# Mutating a nanobody against ribulose-phosphate 3-epimerase

The target was a bacterial ribulose-phosphate 3-epimerase.

Target sequence: MSREADRLILSPSTLAADFGNLAAEVRRLEEAGADWIHFDVMDGHFVEAITYGPMVLEAVRPVTSLPFDAHLMVDNPQRHIMAFAKAGAQWITVHLEVAADAAALARQIHEAGCKAGISLNPDTPVRWLEPILPAFDLALVMSVFAGRGGQRFIPASLGRVREVRAMLERAGHDALIAVDGGIDGAIARELWRAGARVIVAGSFVFGHPGGPAAALAELRAAADEPQE

Starting nanobody, numbered sequentially like the target: QVQLVESGGGLVQAGGSLRLSCAASRRISSLLAMAWFRQAPGKEREFVAKIYVKVGLATYGDSVKGRFTISRDKGKNTVYLQMDSLKPEDTAVYYCAARRRYSPTDSEDRYDYWGQGTQVTVSS

Predicted starting complex, target first:
């Protein structure tokens, strides 16, 4: 029987939430069955948008015991790791495209008491992950381009997930494969079969006709019958 | 403001090699990516190669993959394009470009800074 260790982890993105009521939104996501809360941090330099800093995480930290999953779309991640850790993040993900010394970044995240993630955009070759992947606890395969929500899932992302899974197997390294962008229930099932275990979803959750709980149940059902 | 100056163009026979250079007026580590584009007579400007300058990751246009290599030297604030196995259809003005921000496309309107270009002519 597949146990809790082989199930989807659902990390809804607060990017799609009502920022004027973020504490209530976070509470609602926990009540709806979320496993993590995903925070898309954008600095206006790596990407055009500016979203929010560690002060926002700190403000909502008290409303839930769920892990905070901070996705740093920033051009100097080494400058921000400690502040997000102190604000209550459990997972901190940085982008490969700006990670001049990825091993040092992973060590910094671990020394701050957090799990370390590495992300890449859809047009960044997956093979660049292989030499650095053993330093990380999670690989985030972006299935849309970083910098805005509401984009459609890029189908090539399925093959990219399989490539990352193969890299982990060759290295004998345990890490989670996460996917972010344009995911619905049918896509989540394909991602599960390909080896993804963390699903980041924003507009599907907040825009779902049946509400967040129905959205998360639909995503979780993707893992009902393992195949690979 | 970043100024980019290309050099290394010239005339070469088919099958030969050339190395282009692009010197930047600022440290290239202050940029996200630098790229080469080319424009043949009567054609639109075409993406050739890109390098994420902090990490050295490179991507290539399909027509040059396997023949061209982009690299950088952060100490000299310079990006290079090594062009091997040159063909007459590689004849073009080659432009260096740079940008500070991630973009989902490599169309020319997504690059903030441009050089003046250097001519590469490949004879049969």
């Amino acid at each position: 029987m597949s146990r809790e260790a082989d199930r989807l982890i659902l990390s809804p993105s607060t990017l799609a939430a009502d920022f004027g009521n973020l504490a209530a939104e976070v509470r609602r996501l926990e009540e709806a069955g979320a496993d993590w809360i995903h925070f898309d941090v954008m600095d206006g330099h790596f990407v055009e948008a500016i979203t929010y800093g560690p002060m926002v995480l700190e403000a909502v930290r008290p409303v839930t015991s769920l892990p905070f999953d901070a996705h740093l779309m920033v051009d100097n991640p080494q400058r921000h790791i400690m502040a997000f850790a102190k604000a209550g993040a459990q997972w901190i993900t940085v982008h490969l495209e700006v990670a001049a010394d990825a091993a040092a970044l992973a060590r910094q995240i671990h020394e701050a008491g957090c799990k370390a993630g590495i992300s890449l955009n859809p047009d960044t070759p997956v093979r660049w992950l292989e030499p650095i992947l053993p330093a990380f606890d999670l690989a985030l395969v972006m299935s849309v381009f970083a910098g805005r929500g509401g984009q459609r899932f890029i189908p090539a992302s399925l093959g990219r997930v399989r490539e990352v899974r193969a890299m982990l197997e060759r290295a004998g390294h345990d890490a989670l494969i996460a996917v972010d962008g344009g995911i619905d229930g049918a896509i989540a099932r394909e991602l599960w079969r390909a080896g993804a275990r963390v699903i980041v979803a924003g507009s599907f959750v907040f825009g779902h006709p049946g509400g967040p709980a129905a959205a998360l149940a639909e995503l979780r059902a993707a893992a009902d019958e393992p195949q690979e | 403001q970043v100024q980019l100056v290309e050099s290394g163009g010239g005339l070469v026979q088919a099958g030969g090699s050339l190395r282009l250079s692009c010197a930047a007026s600022r440290r290239i580590s202050s940029l996200l990516a630098m790229a080469w584009f080319r424009q043949a007579p009567g054609k639109e400007r075409e993406f050739v190669a890109k390098i994420y300058v902090k990490v050295g990751l490179a991507t290539y246009g399909d027509s040059v993959k396997g023949r061209f290599t982009i690299s950088r030297d952060k100490g000299k604030n310079t990006v290079y394009l090594q062009m091997d196995s040159l063909k007459p259809e590689d004849t073009a003005v080659y432009y260096c470009a740079a940008r500070r921000r991630y973009s989902p496309t490599d169309s020319e309107d997504r690059y903030d800074y441009w050089g003046q270009g250097t001519q590469v002519t490949v004879s049969s």

All structures and binding effects described here were computed, and none were measured.

## Round 1: L to P at position 57 and R to K at position 101

L to P at position 57 and R to K at position 101, when placed in the starting design, unfavorably shifted predicted binding. In CDR2, L57 had rested against the target's L96 and W128. In CDR3, R101 had hydrogen-bonded to the backbone of target G44 and lain against E48.

The mutant could not be placed reliably on the target, so its contacts were unknown. Proline has less reach than leucine, and lysine keeps arginine's charge but lacks its broad hydrogen-bonding tip. Either change could have mattered. The starting design remained the parent, the design on which the next mutations were made.

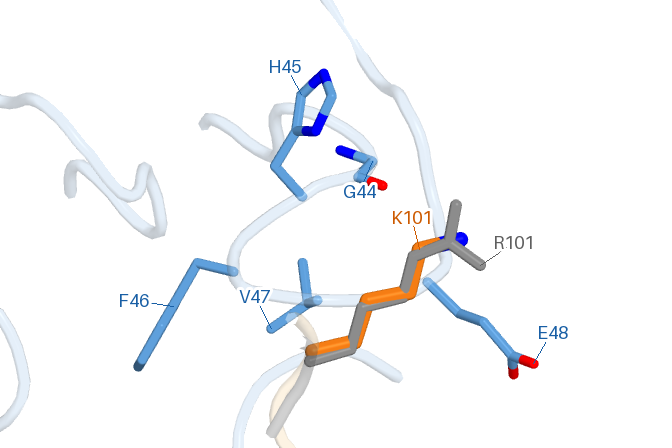
R to K at position 101 near target G44 to E48, with the old side chain gray, the new one orange and the target's residues blue. Only one of the repeated predictions is pictured each time, with dashes for its possible hydrogen bonds; some don't hold up in repeat predictions, and the text doesn't count them.

## Round 2: L to I at position 57

With L to I at position 57, the binder ended up binding better in the prediction. I57 kept leucine's contacts with target L96 and W128 and also reached T124. The two side chains are equally large and similarly hydrophobic, but isoleucine branches closer to the backbone. That shape probably fitted this largely nonpolar patch more closely. I57 was carried forward.

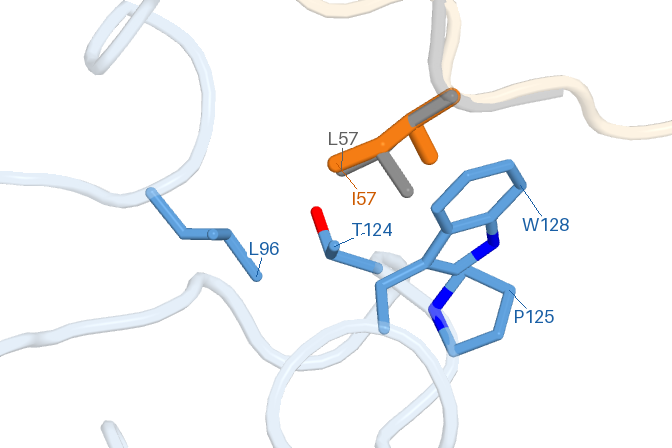
L to I at position 57, with target L96, T124, P125 and W128.

## Round 3: R to M at position 101 and P to M at position 104

Incorporating R to M at position 101 and P to M at position 104 was predicted to reduce affinity. M101 lay against target H45 and E48, but the hydrogen bond to G44 was gone, since methionine's side chain has no donor. M104 touched target F145, as proline had.

The lost bond was a plausible cause, though removing proline may also have loosened CDR3. Neither mutation was kept.

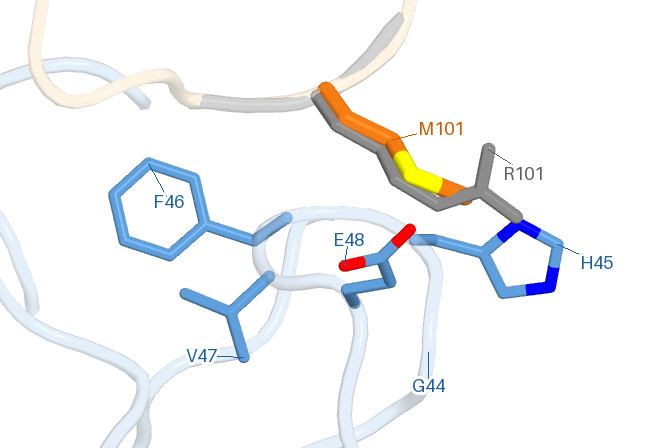
R to M at position 101, with target G44 to E48.

## Round 4: G to V at position 56 and Y to R at position 102

In this binder, G to V at position 56 and Y to R at position 102 sharply reduced predicted binding. G56, in CDR2, had only grazed target W128. Y102, in CDR3, had made a backbone-to-backbone hydrogen bond with target F46, while its side chain met F46, N121, D123 and F145 and hydrogen-bonded to D123.

No dependable model of the complex emerged. Arginine may have been unsuitable among those aromatic rings, or valine may have strained a loop that relied on glycine's flexibility. The parent stood.

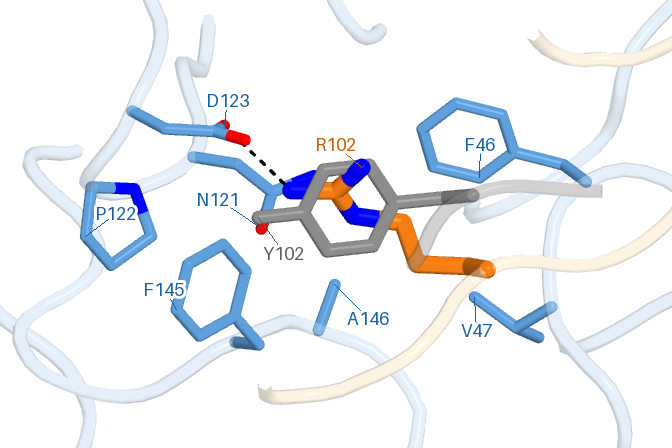
Y to R at position 102, with target residues including F46, N121, D123 and F145.

## Round 5: T to K at position 59

T to K at position 59, when placed in the parent, shifted computed binding unfavorably. The CDR2 threonine had sat against target P125. Lysine gave up that contact and formed a salt bridge with target D123.

A new salt bridge is not necessarily a net gain, because charged groups must shed water to pair, and the binder's K50 had been paired with D123 from the start. The nonpolar contact with P125 was probably worth more. T59 stayed.

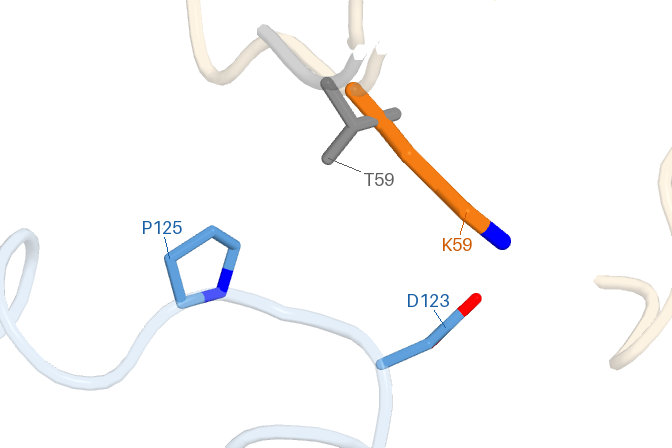
T to K at position 59, with target D123 and P125.

## Round 6: R to T at position 101 and P to V at position 104

With R to T at position 101 and P to V at position 104, the binder was expected to bind worse. Its position on the target was too uncertain to assign contacts. Threonine was probably too short to reach target G44 as arginine had, while valine offered nonpolar surface for target F145 without proline's backbone restraint. The two effects could not be separated, and both mutations were dropped.

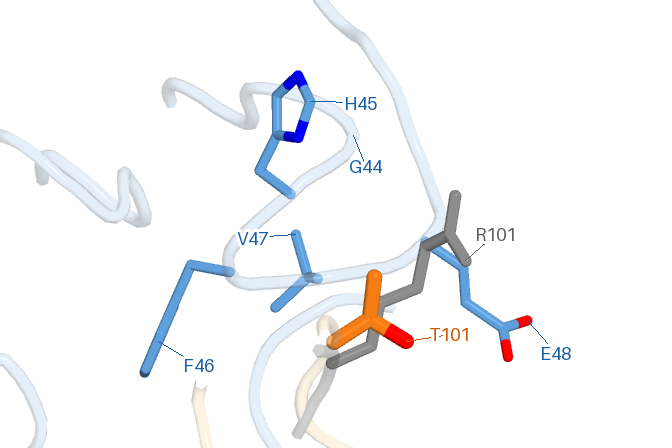
R to T at position 101, with target G44 to E48.

## Round 7: V to P at position 55 and Y to L at position 102

Incorporating V to P at position 55 and Y to L at position 102 gave a large boost in predicted affinity. In CDR2, V55 had touched target E97, V98 and A99, whereas P55 touched only E97. L102 retained the backbone hydrogen bond with target F46 and side-chain contacts with F46 and N121. It lost D123 and F145 in this model but gained A146.

Elsewhere, the binder's Y52 picked up a hydrogen bond to target D123, the residue Y102 had released, and binder R110 came near target R148, a potentially repulsive pairing. Proline may have stiffened CDR2, and leucine may have sat more comfortably beside F46, but neither could be credited alone. The double mutant became the parent.

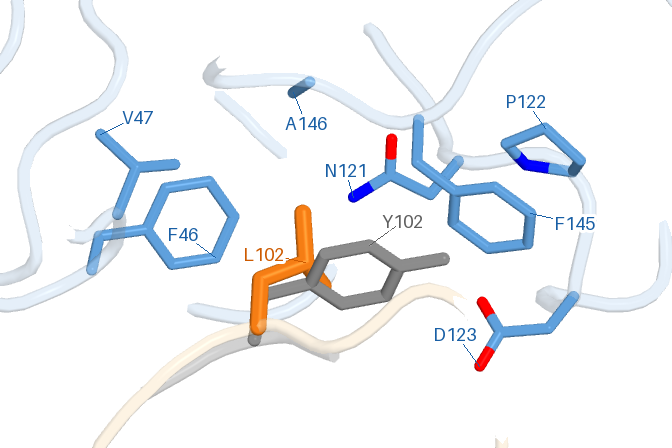
Y to L at position 102, with target residues including F46, N121, D123, F145 and A146.

## Round 8: Y to R at position 52 and R to N at position 101

In this parent, Y to R at position 52 and R to N at position 101 greatly reduced modelled binding, and no trustworthy bound arrangement was found. Y52, in CDR2, had lain against target E97 and D123 and hydrogen-bonded to the latter. Arginine might seem a natural partner for these acids, but it could not reproduce tyrosine's ring and would have added charge near binder K50. Asparagine, meanwhile, probably lacked R101's reach toward target G44. Both were discarded.

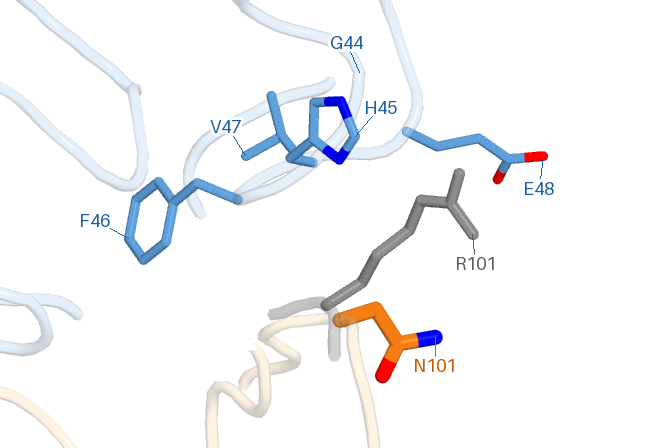
R to N at position 101, laid onto the earlier design's pose, with target G44 to E48.

## Round 9: L to F at position 31 and T to L at position 59

L to F at position 31 and T to L at position 59, when placed in the parent, favorably shifted predicted binding. Position 31, in CDR1, made no persistent contact with the target as either residue. L59 kept threonine's contact with target P125 and extended to D123.

Unlike the lysine of round 5, leucine reached D123 without leaving P125 or adding charge. That offered a likely explanation, although an indirect effect of F31 could not be excluded. Both mutations were carried forward.

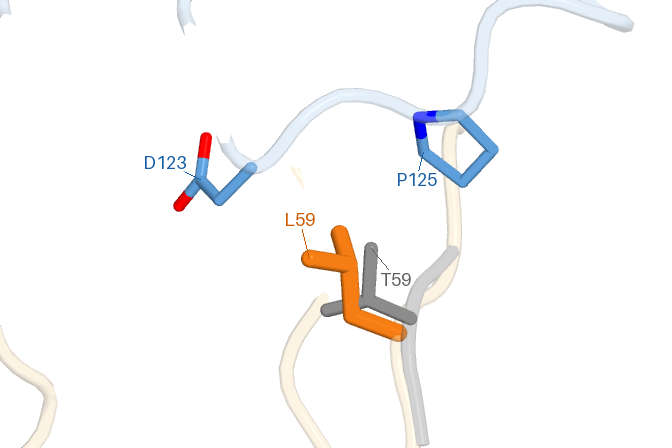
T to L at position 59, with target D123 and P125.

## Round 10: L to F at position 102 and S to I at position 103

With L to F at position 102 and S to I at position 103, the binder ended up binding far worse in the prediction. In the current parent, L102 touched target F46, V47, N121, F145 and A146. F102 preserved the backbone hydrogen bond and reached target E97, but lost V47 and A146. Next door, S103 had just brushed target F145, whereas I103 pressed against E48.

The rigid ring may have fitted less well than leucine, or isoleucine may have kept water from E48's charge. The parent was unchanged.

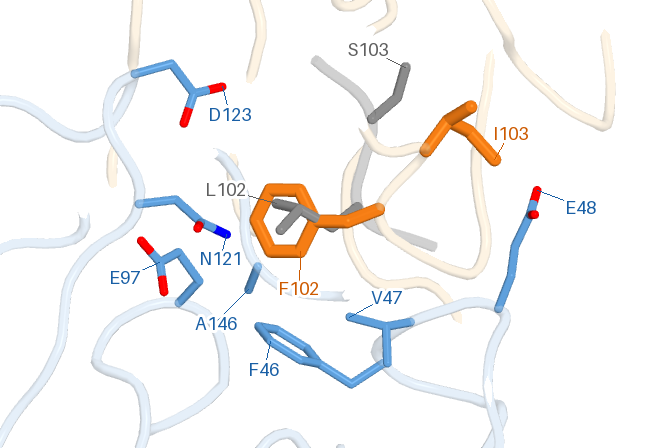
L to F at position 102 and S to I at position 103, with target residues including F46, V47, E48, E97 and A146.

## Round 11: R to H at position 101 and P to L at position 104

Incorporating R to H at position 101 and P to L at position 104 was predicted to reduce affinity substantially. H101 touched target H45 and E48, and hydrogen-bonded to the backbone of H45 instead of G44. L104 still met target F145.

Histidine is shorter than arginine and usually neutral, so it may have complemented the acidic E48 poorly despite its new bond. As in rounds 3 and 6, however, P104 was lost at the same time. Neither change was retained.

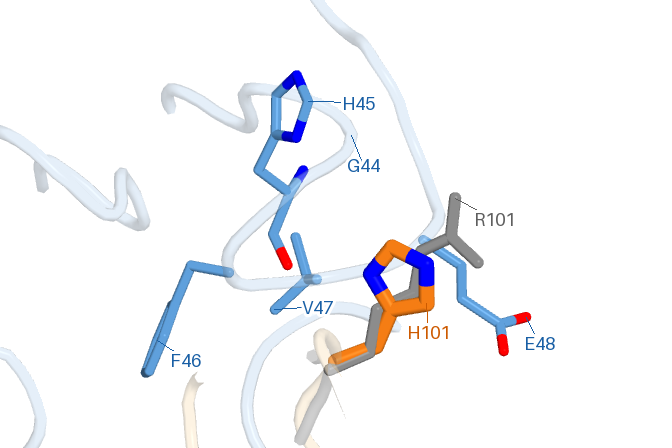
R to H at position 101, with target G44 to E48.

## Round 12: R to Q at position 100

In this binder, R to Q at position 100 did not appreciably alter computed binding. Both side chains, in CDR3, only skimmed target H45 and F46, which suggested that the charge here contributed little. The parent kept R100.

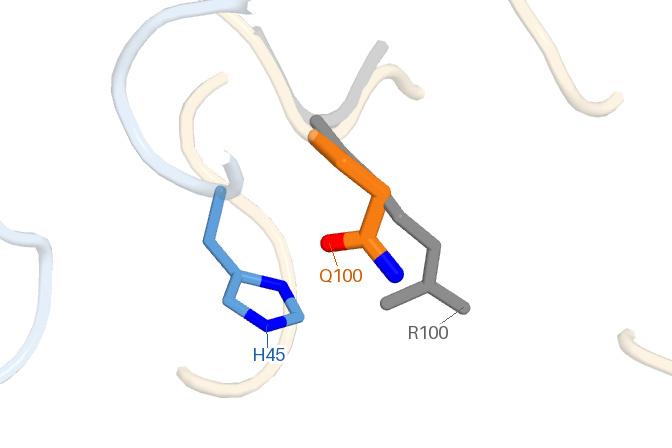
R to Q at position 100, with target H45.

## Round 13: S to D at position 29

S to D at position 29, when placed in the parent, left predicted binding about where it was. Neither residue at this CDR1 position had a lasting contact with the target. A hydrogen bond appeared between binder K54 and target N76, but brought no evident benefit. S29 stayed.

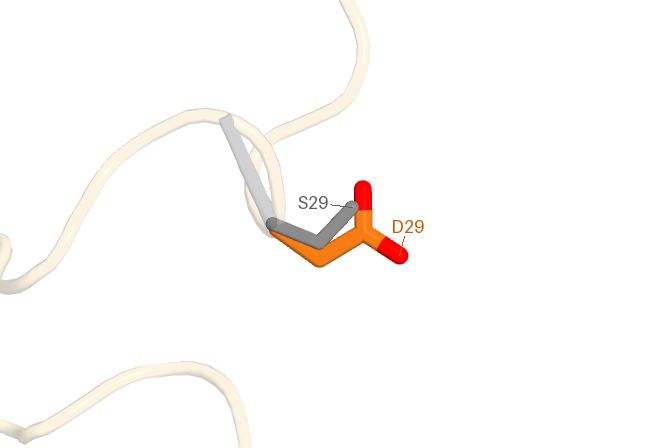
S to D at position 29, with no target residue close enough to be drawn.

## Round 14: L to D at position 59

With L to D at position 59, the binder was expected to bind worse. D59 still touched target P125 but lost leucine's contact with D123. Aspartate offered less nonpolar surface and put a negative charge near an acidic residue. Since lysine had also fared poorly, this site seemed to prefer an uncharged side chain. L59 was retained.

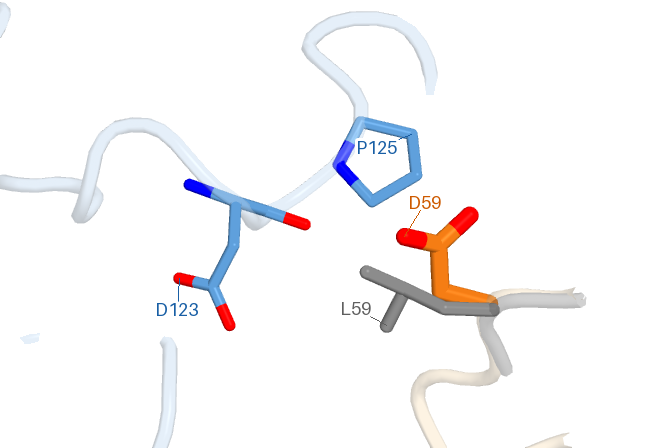
L to D at position 59, with target D123 and P125.

## Round 15: L to V at position 32 and P to L at position 55

Incorporating L to V at position 32 and P to L at position 55 caused a large drop in predicted affinity. L32, in CDR1, had touched target F46 and E97, and P55 had rested on E97. The mutant gave no reliable complex to inspect. Valine may have fallen short of F46, while leucine at 55 may have crowded the target or relaxed CDR2. Both were rejected.

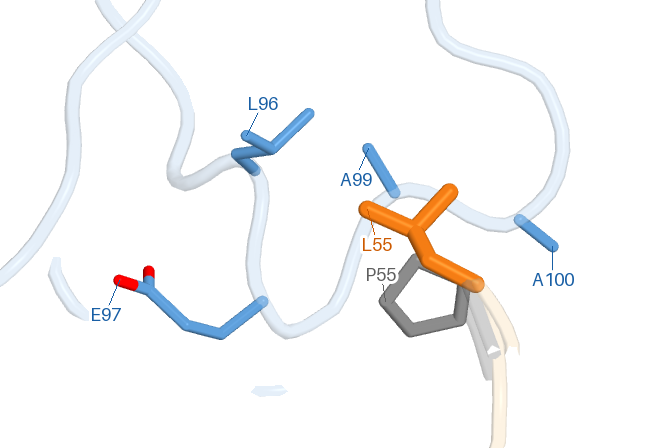
P to L at position 55, with target L96, E97, A99 and A100.

## The final design

The best design was the parent made in round 9, which carried F31, P55, I57, L59 and L102. It was predicted to bind far better than the starting nanobody, and its interface was modelled with confidence.

Final sequence: QVQLVESGGGLVQAGGSLRLSCAASRRISSFLAMAWFRQAPGKEREFVAKIYVKPGIALYGDSVKGRFTISRDKGKNTVYLQMDSLKPEDTAVYYCAARRRLSPTDSEDRYDYWGQGTQVTVSS

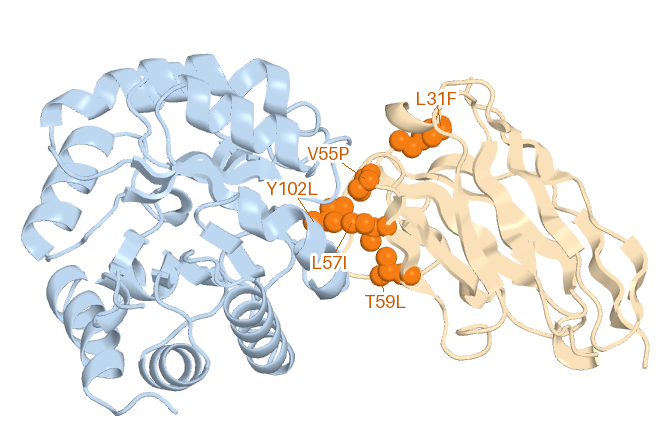
The whole final complex, with the target pale blue, the binder pale orange and the side chains that differ from the start as orange spheres.

## What the predictions favored against this target

In CDR3, the predictions favored a medium-sized hydrophobic residue at 102, bonded through its backbone to target F46 and nestled among V47, N121, F145 and A146. They also favored keeping the long, positive R101 by target G44 and E48, and the rigid P104 against F145. Every replacement at 101 or 104 fared worse, though none was tried alone.

In CDR2, they favored branched hydrophobic side chains: isoleucine at 57 against target L96, T124 and W128, the only gain traced to a single mutation, and leucine at 59 against P125 and D123. Binder K50 and Y52 supplied polar partners for D123, and K54 bonded to the backbone of target D75. Binder P55 and L32 met target E97, with L32 also covering F46. The substitutions tried at 29 and 100 mattered little.

The predictions argued against a charge of either sign at 59. Less certainly, because the mutations came in pairs, they disfavored arginine at 52 or 102, proline at 57, a shorter residue at 32, and added bulk at 55, 56, 102 or 103.